# Minibinder mutants against the ferrous iron transporter FeoA-like domain-containing protein from Anaerotignum

Target sequence: MEGSMLLSEVPLGQSCQVVESHLLRLLDLGFCEESQVVPLYTCPWGGTRLYHVKQTRIALRDSDAAQIQVKAVE

Starting binder sequence: NLNEGGIMVKVLIEVEDVEKDTDKVLKEIKKIKDKKLRKKLKKKTKKMSKEIVDEMKRQRKEKGEDTVILPLSMLLGFWNLMRYVIELVKAAN

Predicted complex (target, then binder):
Amino acid sequence: MEGSMLLSEVPLGQSCQVVESHLLRLLDLGFCEESQVVPLYTCPWGGTRLYHVKQTRIALRDSDAAQIQVKAVE
Amino acid sequence: NLNEGGIMVKVLIEVEDVEKDTDKVLKEIKKIKDKKLRKKLKKKTKKMSKEIVDEMKRQRKEKGEDTVILPLSMLLGFWNLMRYVIELVKAAN
């Protein structure tokens, strides 16, 4: 998709906005279209990161974050 | 006590993920030359890991949901211990 990237690819501290998320469990956690997300911290071994979304903190595996398409906030 | 005023985090990870991370930390701890430090870090790692795992299991039994809610300090405490071990081993090269 032009202008989109995977949530797992967003640099720490960079704000982004959800474009597409299809998995029900990720939608229930707040990763809905137009939601703003910021990756905050990385697990030192990798594979998992902490995200800020909708006034909450959510830890996701990179494999789950890769299922969420986002775009940079202009 | 998990509802005591602290910042909470929703965690979508499995018990196996925590156990695998624990094993990795324990392997790195073996690389530390200071015998007393190895013993202290091993004990702390197992204790922190057990606290997380026990709470994950308790919530799944109680609620039946895949998502676990933990104090942010519990998750970051474990992650910070991992980072400390990694950096300690690097410094000892």

All structures here were modelled, and every outcome reflects a predicted interface score rather than a measured affinity.

## 1. p.Met8Glu

The binder mutation p.Met8Glu was predicted to be tolerated, and the starting design remained the template. Methionine and glutamate at this first-strand position both only grazed target Arg57, so there was probably little to gain or lose.

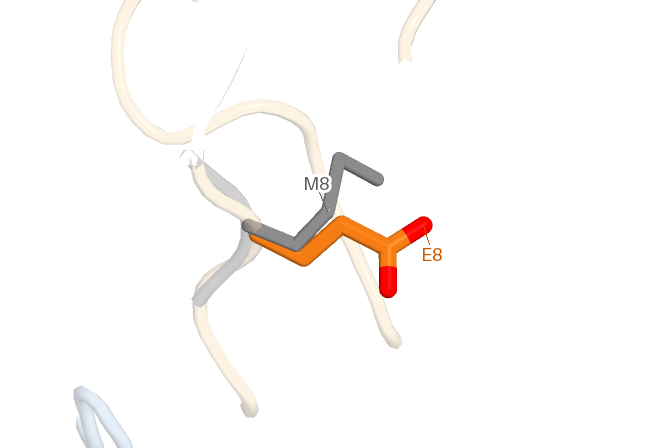
Close-up of p.Met8Glu, with the old side chain gray and the new one orange; target residues, blue in other close-ups, are too distant to appear. Each close-up shows one of several predicted models, with close polar atoms joined by dashes; the description keeps to bonds found in a majority of the models.

## 2. p.Ile13Phe

By the score, p.Ile13Phe was superior, and it became the template. Isoleucine in this binder loop had touched only target Arg61, whereas phenylalanine also reached Thr48 and Ala59. The larger ring probably covered the target's strands better, outweighing a lost contact between binder Lys10 and target Leu29.

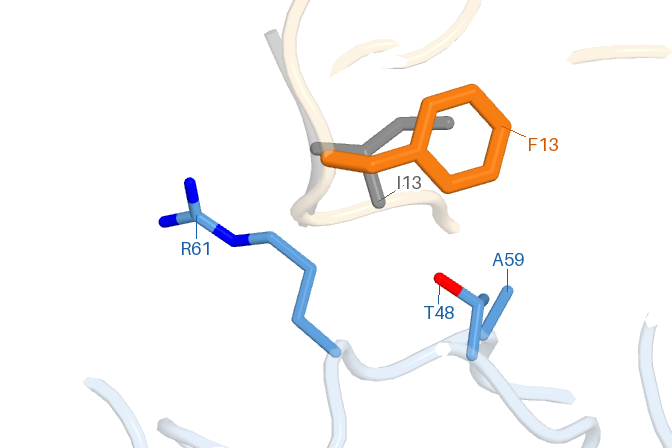
p.Ile13Phe with target Thr48, Ala59 and Arg61.

## 3. p.Ile86Thr

The p.Ile86Thr mutant scored as inferior to the template and was dropped. In the binder's third helix, isoleucine had rested against target Pro44 and Trp45, while threonine offered only a hydrogen bond to Trp45. Binder Asp21 and Met82 also lost touch with target Trp45 and Cys43, respectively. The polar bond apparently could not replace nonpolar contact with the two rings.

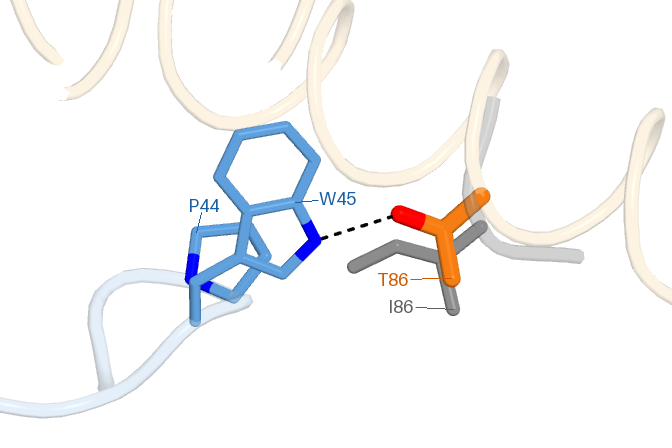
p.Ile86Thr beside target Pro44 and Trp45.

## 4. p.Lys10Glu

Predicted to be damaging, p.Lys10Glu was not kept. With either residue, the binder's first strand made backbone hydrogen bonds to target Arg57 and Ala59. The charge reversal may have mattered, but the contacts did not explain the result.

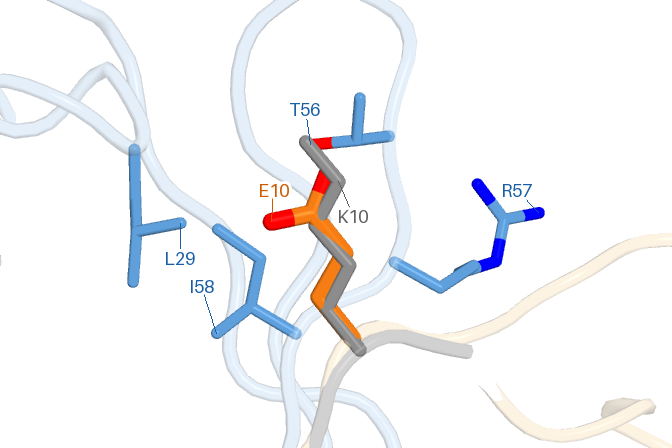
p.Lys10Glu among target Leu29, Thr56, Arg57 and Ile58.

## 5. p.Glu65Leu

The p.Glu65Leu mutation was neutral by the score, leaving the template unchanged. Glutamate in this binder loop had only brushed target Arg25, and leucine found no lasting partner, suggesting a position at the fringe of the interface.

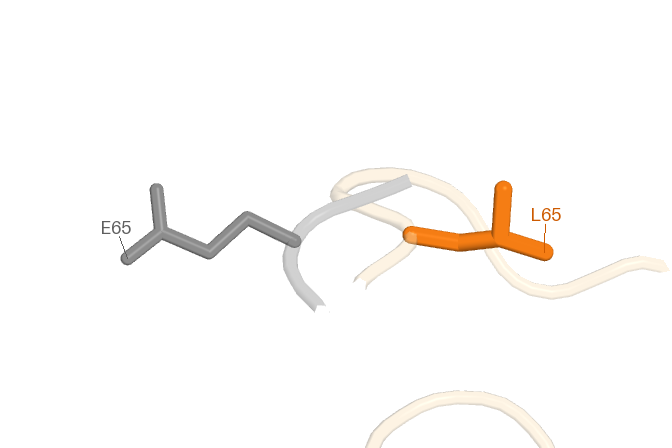
p.Glu65Leu, with no target residue near enough to draw.

## 6. p.Val9Thr + p.Lys10Phe + p.Trp79Phe

Together, p.Val9Thr + p.Lys10Phe + p.Trp79Phe were predicted to be severely damaging, and the template stood. In the binder's first strand, Thr9 lost valine's contact with target Leu50, while Phe10 kept the backbone bonds and added contacts with target Leu29 and Ile58. In the third helix, Trp79 had spanned target Tyr41, Thr42, Cys43, Pro44, Thr48 and Arg49, but phenylalanine reached only Cys43 and Pro44. Binder Leu12 and Asp21 also parted from target Leu29 and Trp45, respectively. The smaller ring at position 79 was a plausible cause, although this mutant did not isolate it.

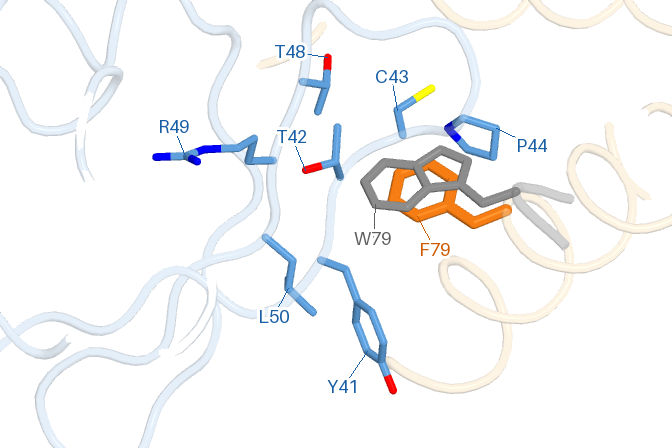
p.Trp79Phe with target Tyr41 to Pro44 and Thr48 to Leu50.

## 7. p.Val25Thr

The p.Val25Thr mutation was predicted to be advantageous and was carried forward. Valine in the binder's first helix had leaned on target Trp45, and the similarly sized threonine hydrogen-bonded to it instead. Binder Asp21 gained a backbone hydrogen bond to the same tryptophan, while binder Phe13 and Met82 lost contact with target Arg61 and Cys43, respectively. Tryptophan can form hydrogen bonds despite its largely nonpolar surface, and this helix seemed well placed to supply partners.

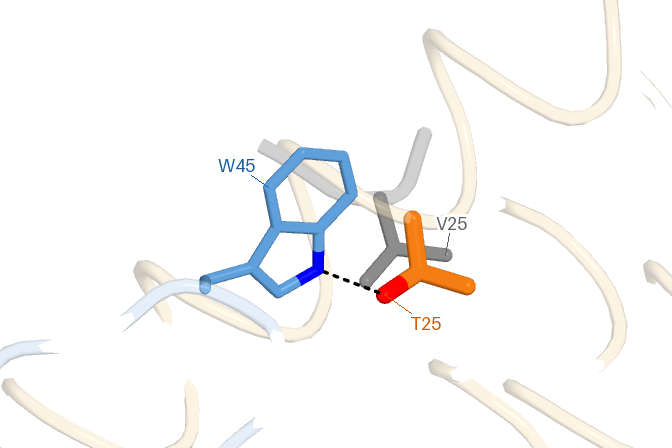
p.Val25Thr next to target Trp45.

## 8. p.Lys24Arg + p.Thr67Pro + p.Leu72Gln

The combination p.Lys24Arg + p.Thr67Pro + p.Leu72Gln was superior by the score and replaced the template. Arg24, in the binder's first helix, kept lysine's contact with target Trp45 and added a hydrogen bond to its backbone. Loop residue 67 only skimmed target Leu29, before and after. In the third helix, Gln72 retained leucine's contact with target Leu50 and also touched and hydrogen-bonded to Arg57. Binder Ile7 settled against that arginine too, and Lys10 took over from Val9 on target Ile58. The added hydrogen bonds may have helped, but no single mutation could be credited.

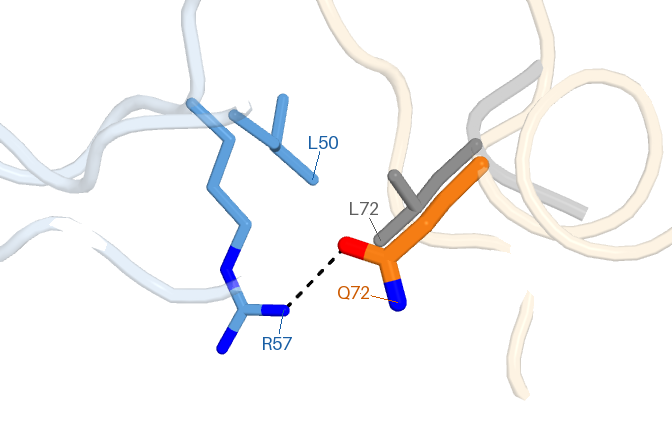
p.Leu72Gln with target Leu50 and Arg57.

## 9. p.Glu28Asp + p.Leu76Tyr + p.Trp79Ala

Far inferior by the score, p.Glu28Asp + p.Leu76Tyr + p.Trp79Ala was discarded. Asp28 in the binder's first helix still touched target Trp45, and Tyr76 in the third kept target Tyr41 while adding Leu50. Ala79, however, retained only target Tyr41 and Pro44 from tryptophan's broad footprint, and binder Gln72 lost target Leu50. Gains elsewhere, including a hydrogen bond from binder Asn80 to target Tyr41, did not compensate. Removal of the large indole ring was the likeliest cause, though the other mutations may have contributed.

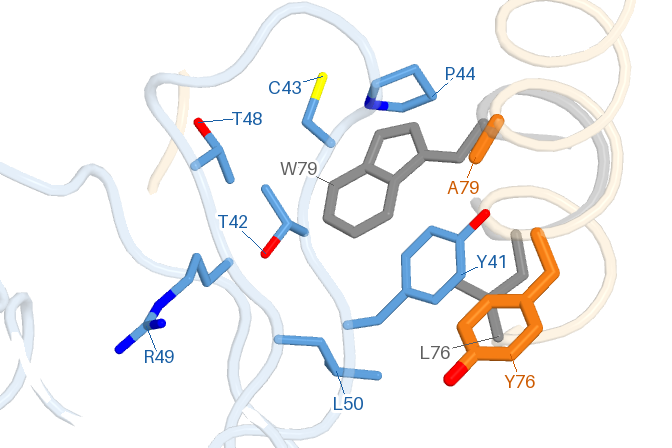
p.Trp79Ala + p.Leu76Tyr with target Tyr41 to Pro44 and Thr48 to Leu50.

## 10. p.Ile7Val

The prediction for p.Ile7Val was that it would be tolerated, and the template kept isoleucine. Shortening this binder loop residue left only a glancing contact with target Arg57, which suggested that the closer packing had contributed little.

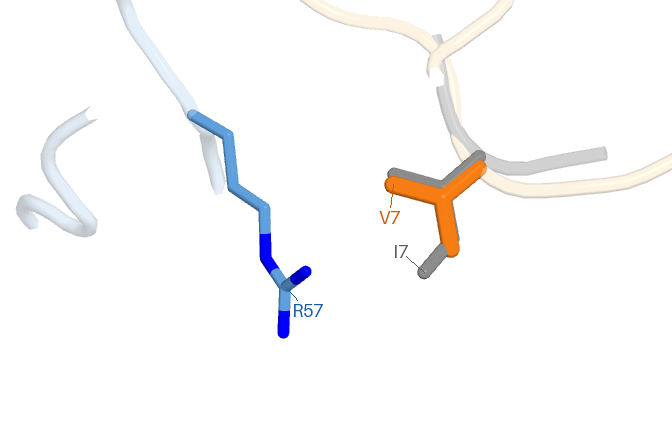
p.Ile7Val near target Arg57.

## 11. p.Glu28Val

The p.Glu28Val mutant scored about level with the template and was not adopted. Like glutamate, valine in the binder's first helix lay against target Trp45, so this contact did not appear to need a charge.

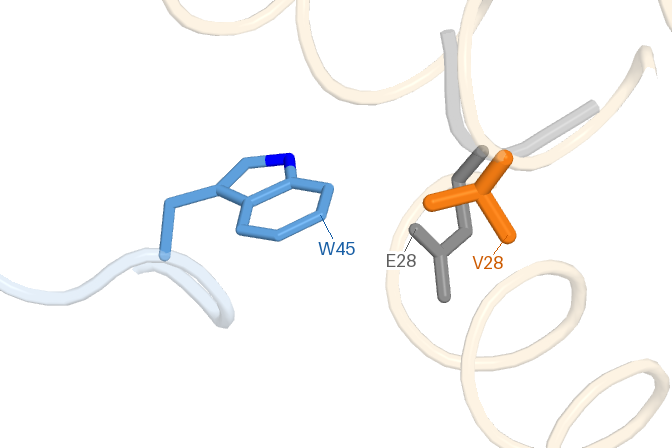
p.Glu28Val beside target Trp45.

## 12. p.Asn1Ser + p.Ile7Glu + p.Arg24Lys

As a set, p.Asn1Ser + p.Ile7Glu + p.Arg24Lys was predicted to be tolerated, and the template stayed. Binder residue 1 had no stable target contact in either form. Glu7 remained against target Arg57 and added a salt bridge, while Lys24 still touched target Trp45 but lost the hydrogen bond to its backbone. Binder Gln72 also lost target Leu50. These changes may have cancelled out, or each may have mattered little.

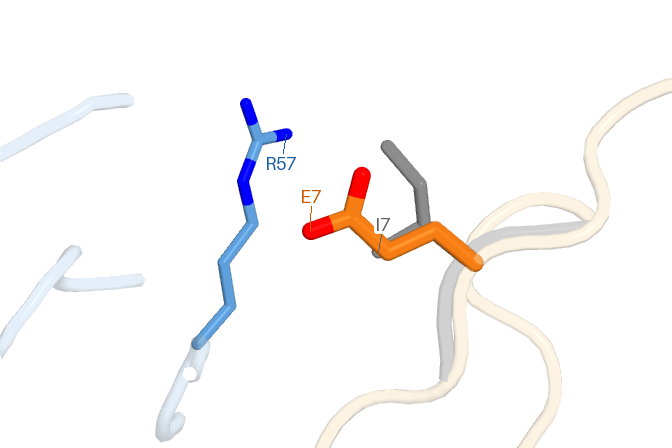
p.Ile7Glu with target Arg57.

## 13. p.Trp79Asn

On its own, p.Trp79Asn was predicted to be damaging, so the template retained tryptophan. That third-helix residue had covered target Tyr41 to Pro44 and Thr48 to Leu50, whereas the small, polar asparagine reached only Tyr41 and Pro44. Binder Val11, Gln72 and Met82 also lost contacts, and gains such as a salt bridge from binder Glu16 to target Arg61 did not make up the difference. As in mutants 6 and 9, the patch seemed to need tryptophan's broad surface.

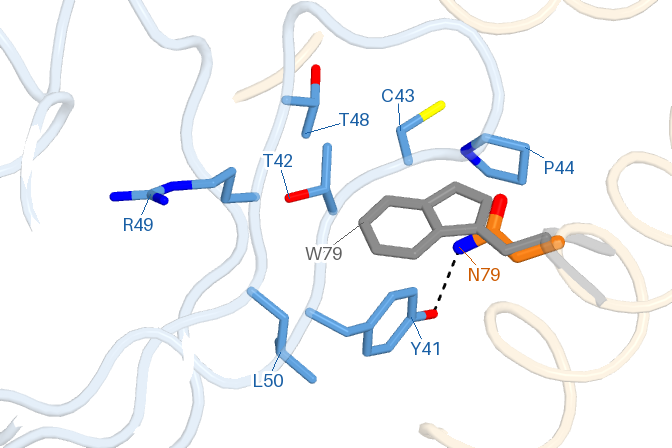
p.Trp79Asn with target Tyr41 to Pro44 and Thr48 to Leu50.

## 14. p.Asn1Ser + p.Arg24Lys + p.Met74Lys

The score was essentially unchanged by p.Asn1Ser + p.Arg24Lys + p.Met74Lys, and none was carried forward. Binder positions 1, at the terminus, and 74, in the third helix, had no consistent target partner before or after. Lys24 again touched target Trp45 without arginine's hydrogen bond, suggesting that this bond was dispensable.

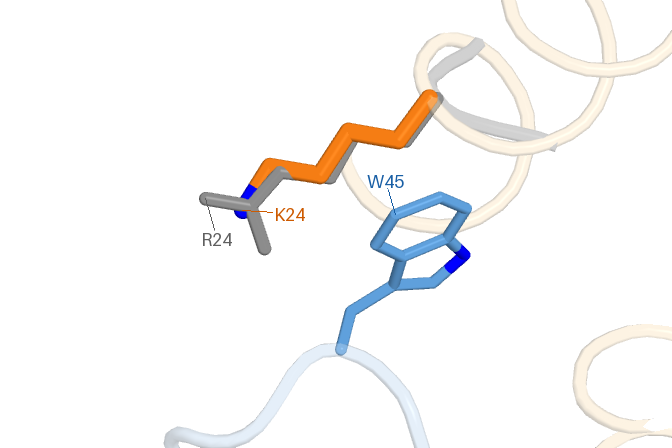
p.Arg24Lys next to target Trp45.

## 15. p.Glu14Trp + p.Asp21Leu + p.Arg24Leu

The mutant p.Glu14Trp + p.Asp21Leu + p.Arg24Leu was inferior by the score and was set aside. Binder loop residue 14 hardly reached target Arg61 in either form. Both first-helix leucines touched target Trp45, and Leu21 added target Cys43, but the hydrogen bonds from Asp21 and Arg24 to Trp45 disappeared. Nonpolar contact may have been a poor substitute here, although the mutations were not separated.

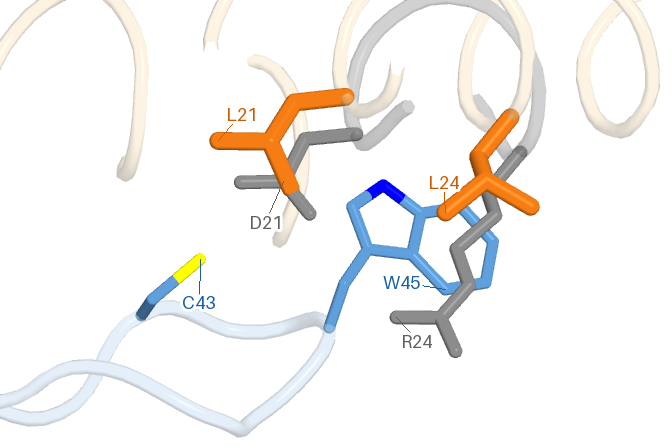
p.Asp21Leu + p.Arg24Leu with target Cys43 and Trp45.

## 16. p.Glu14Trp + p.Asp21Ile + p.Arg24Thr

In combination, p.Glu14Trp + p.Asp21Ile + p.Arg24Thr were predicted to be damaging, and the template was retained. Binder Trp14 merely grazed target Arg25 and Arg61. Binder Ile21 touched target Cys43 and Trp45, and Thr24 touched Trp45, but neither preserved its predecessor's hydrogen bond. Since losing the bond at position 24 had been tolerated with lysine, the loss of Asp21 was a reasonable suspect. Trp14 or the shorter, uncharged residue 24 could also have been responsible.

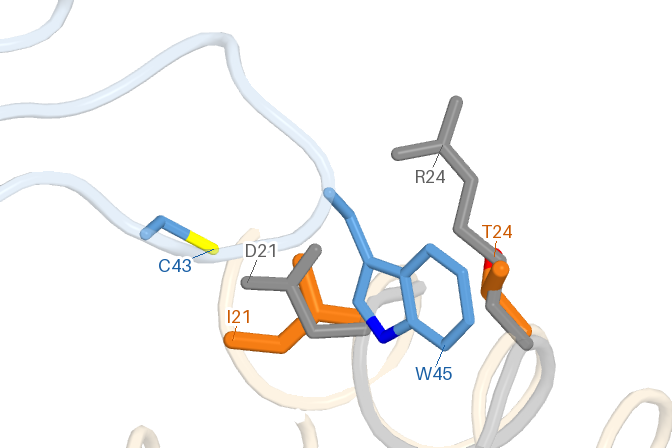
p.Asp21Ile + p.Arg24Thr with target Cys43 and Trp45.

## The best design

Mutant 8 was the overall best and was far superior to the start by the score. It carried p.Ile13Phe + p.Lys24Arg + p.Val25Thr + p.Thr67Pro + p.Leu72Gln, and its interface was predicted with confidence.

Final binder sequence: NLNEGGIMVKVLFEVEDVEKDTDRTLKEIKKIKDKKLRKKLKKKTKKMSKEIVDEMKRQRKEKGEDPVILPQSMLLGFWNLMRYVIELVKAAN

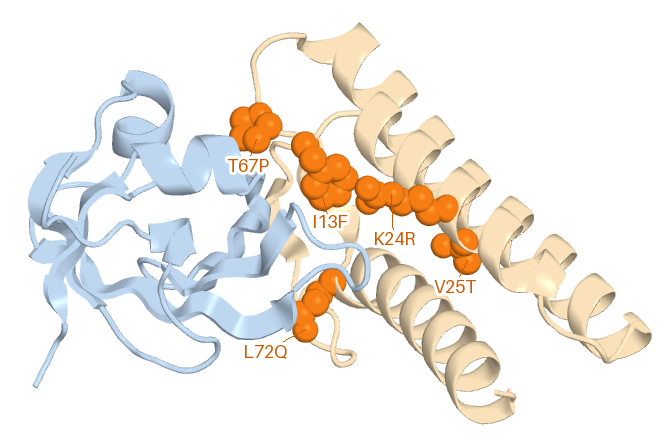
The whole final complex, with the target pale blue, the binder pale orange and side chains that differ from the start as orange spheres.

## What the predictions favored

The favored binder paired its backbone at Lys10 and Leu12 with the target strand bearing Arg57 and Ala59, and placed an aromatic Phe13 over target Thr48 and Ala59. Binder Trp79 spread across the target patch around Tyr41, Pro44 and Thr48. Around target Trp45, the preferred chemistry depended on position: nonpolar isoleucine at binder 86, but hydrogen-bonding threonine at 25 and probably aspartate at 21. A long, basic residue suited binder position 24, and Gln72 near target Arg57 may have helped, though it was never tested alone.

Binder positions 1, 7, 8, 28, 65 and 74 accepted substitutions with little effect. The predictions argued against shrinking Trp79, placing threonine at 86 or glutamate at 10, and combining Trp14 with uncharged replacements for Asp21 and Arg24.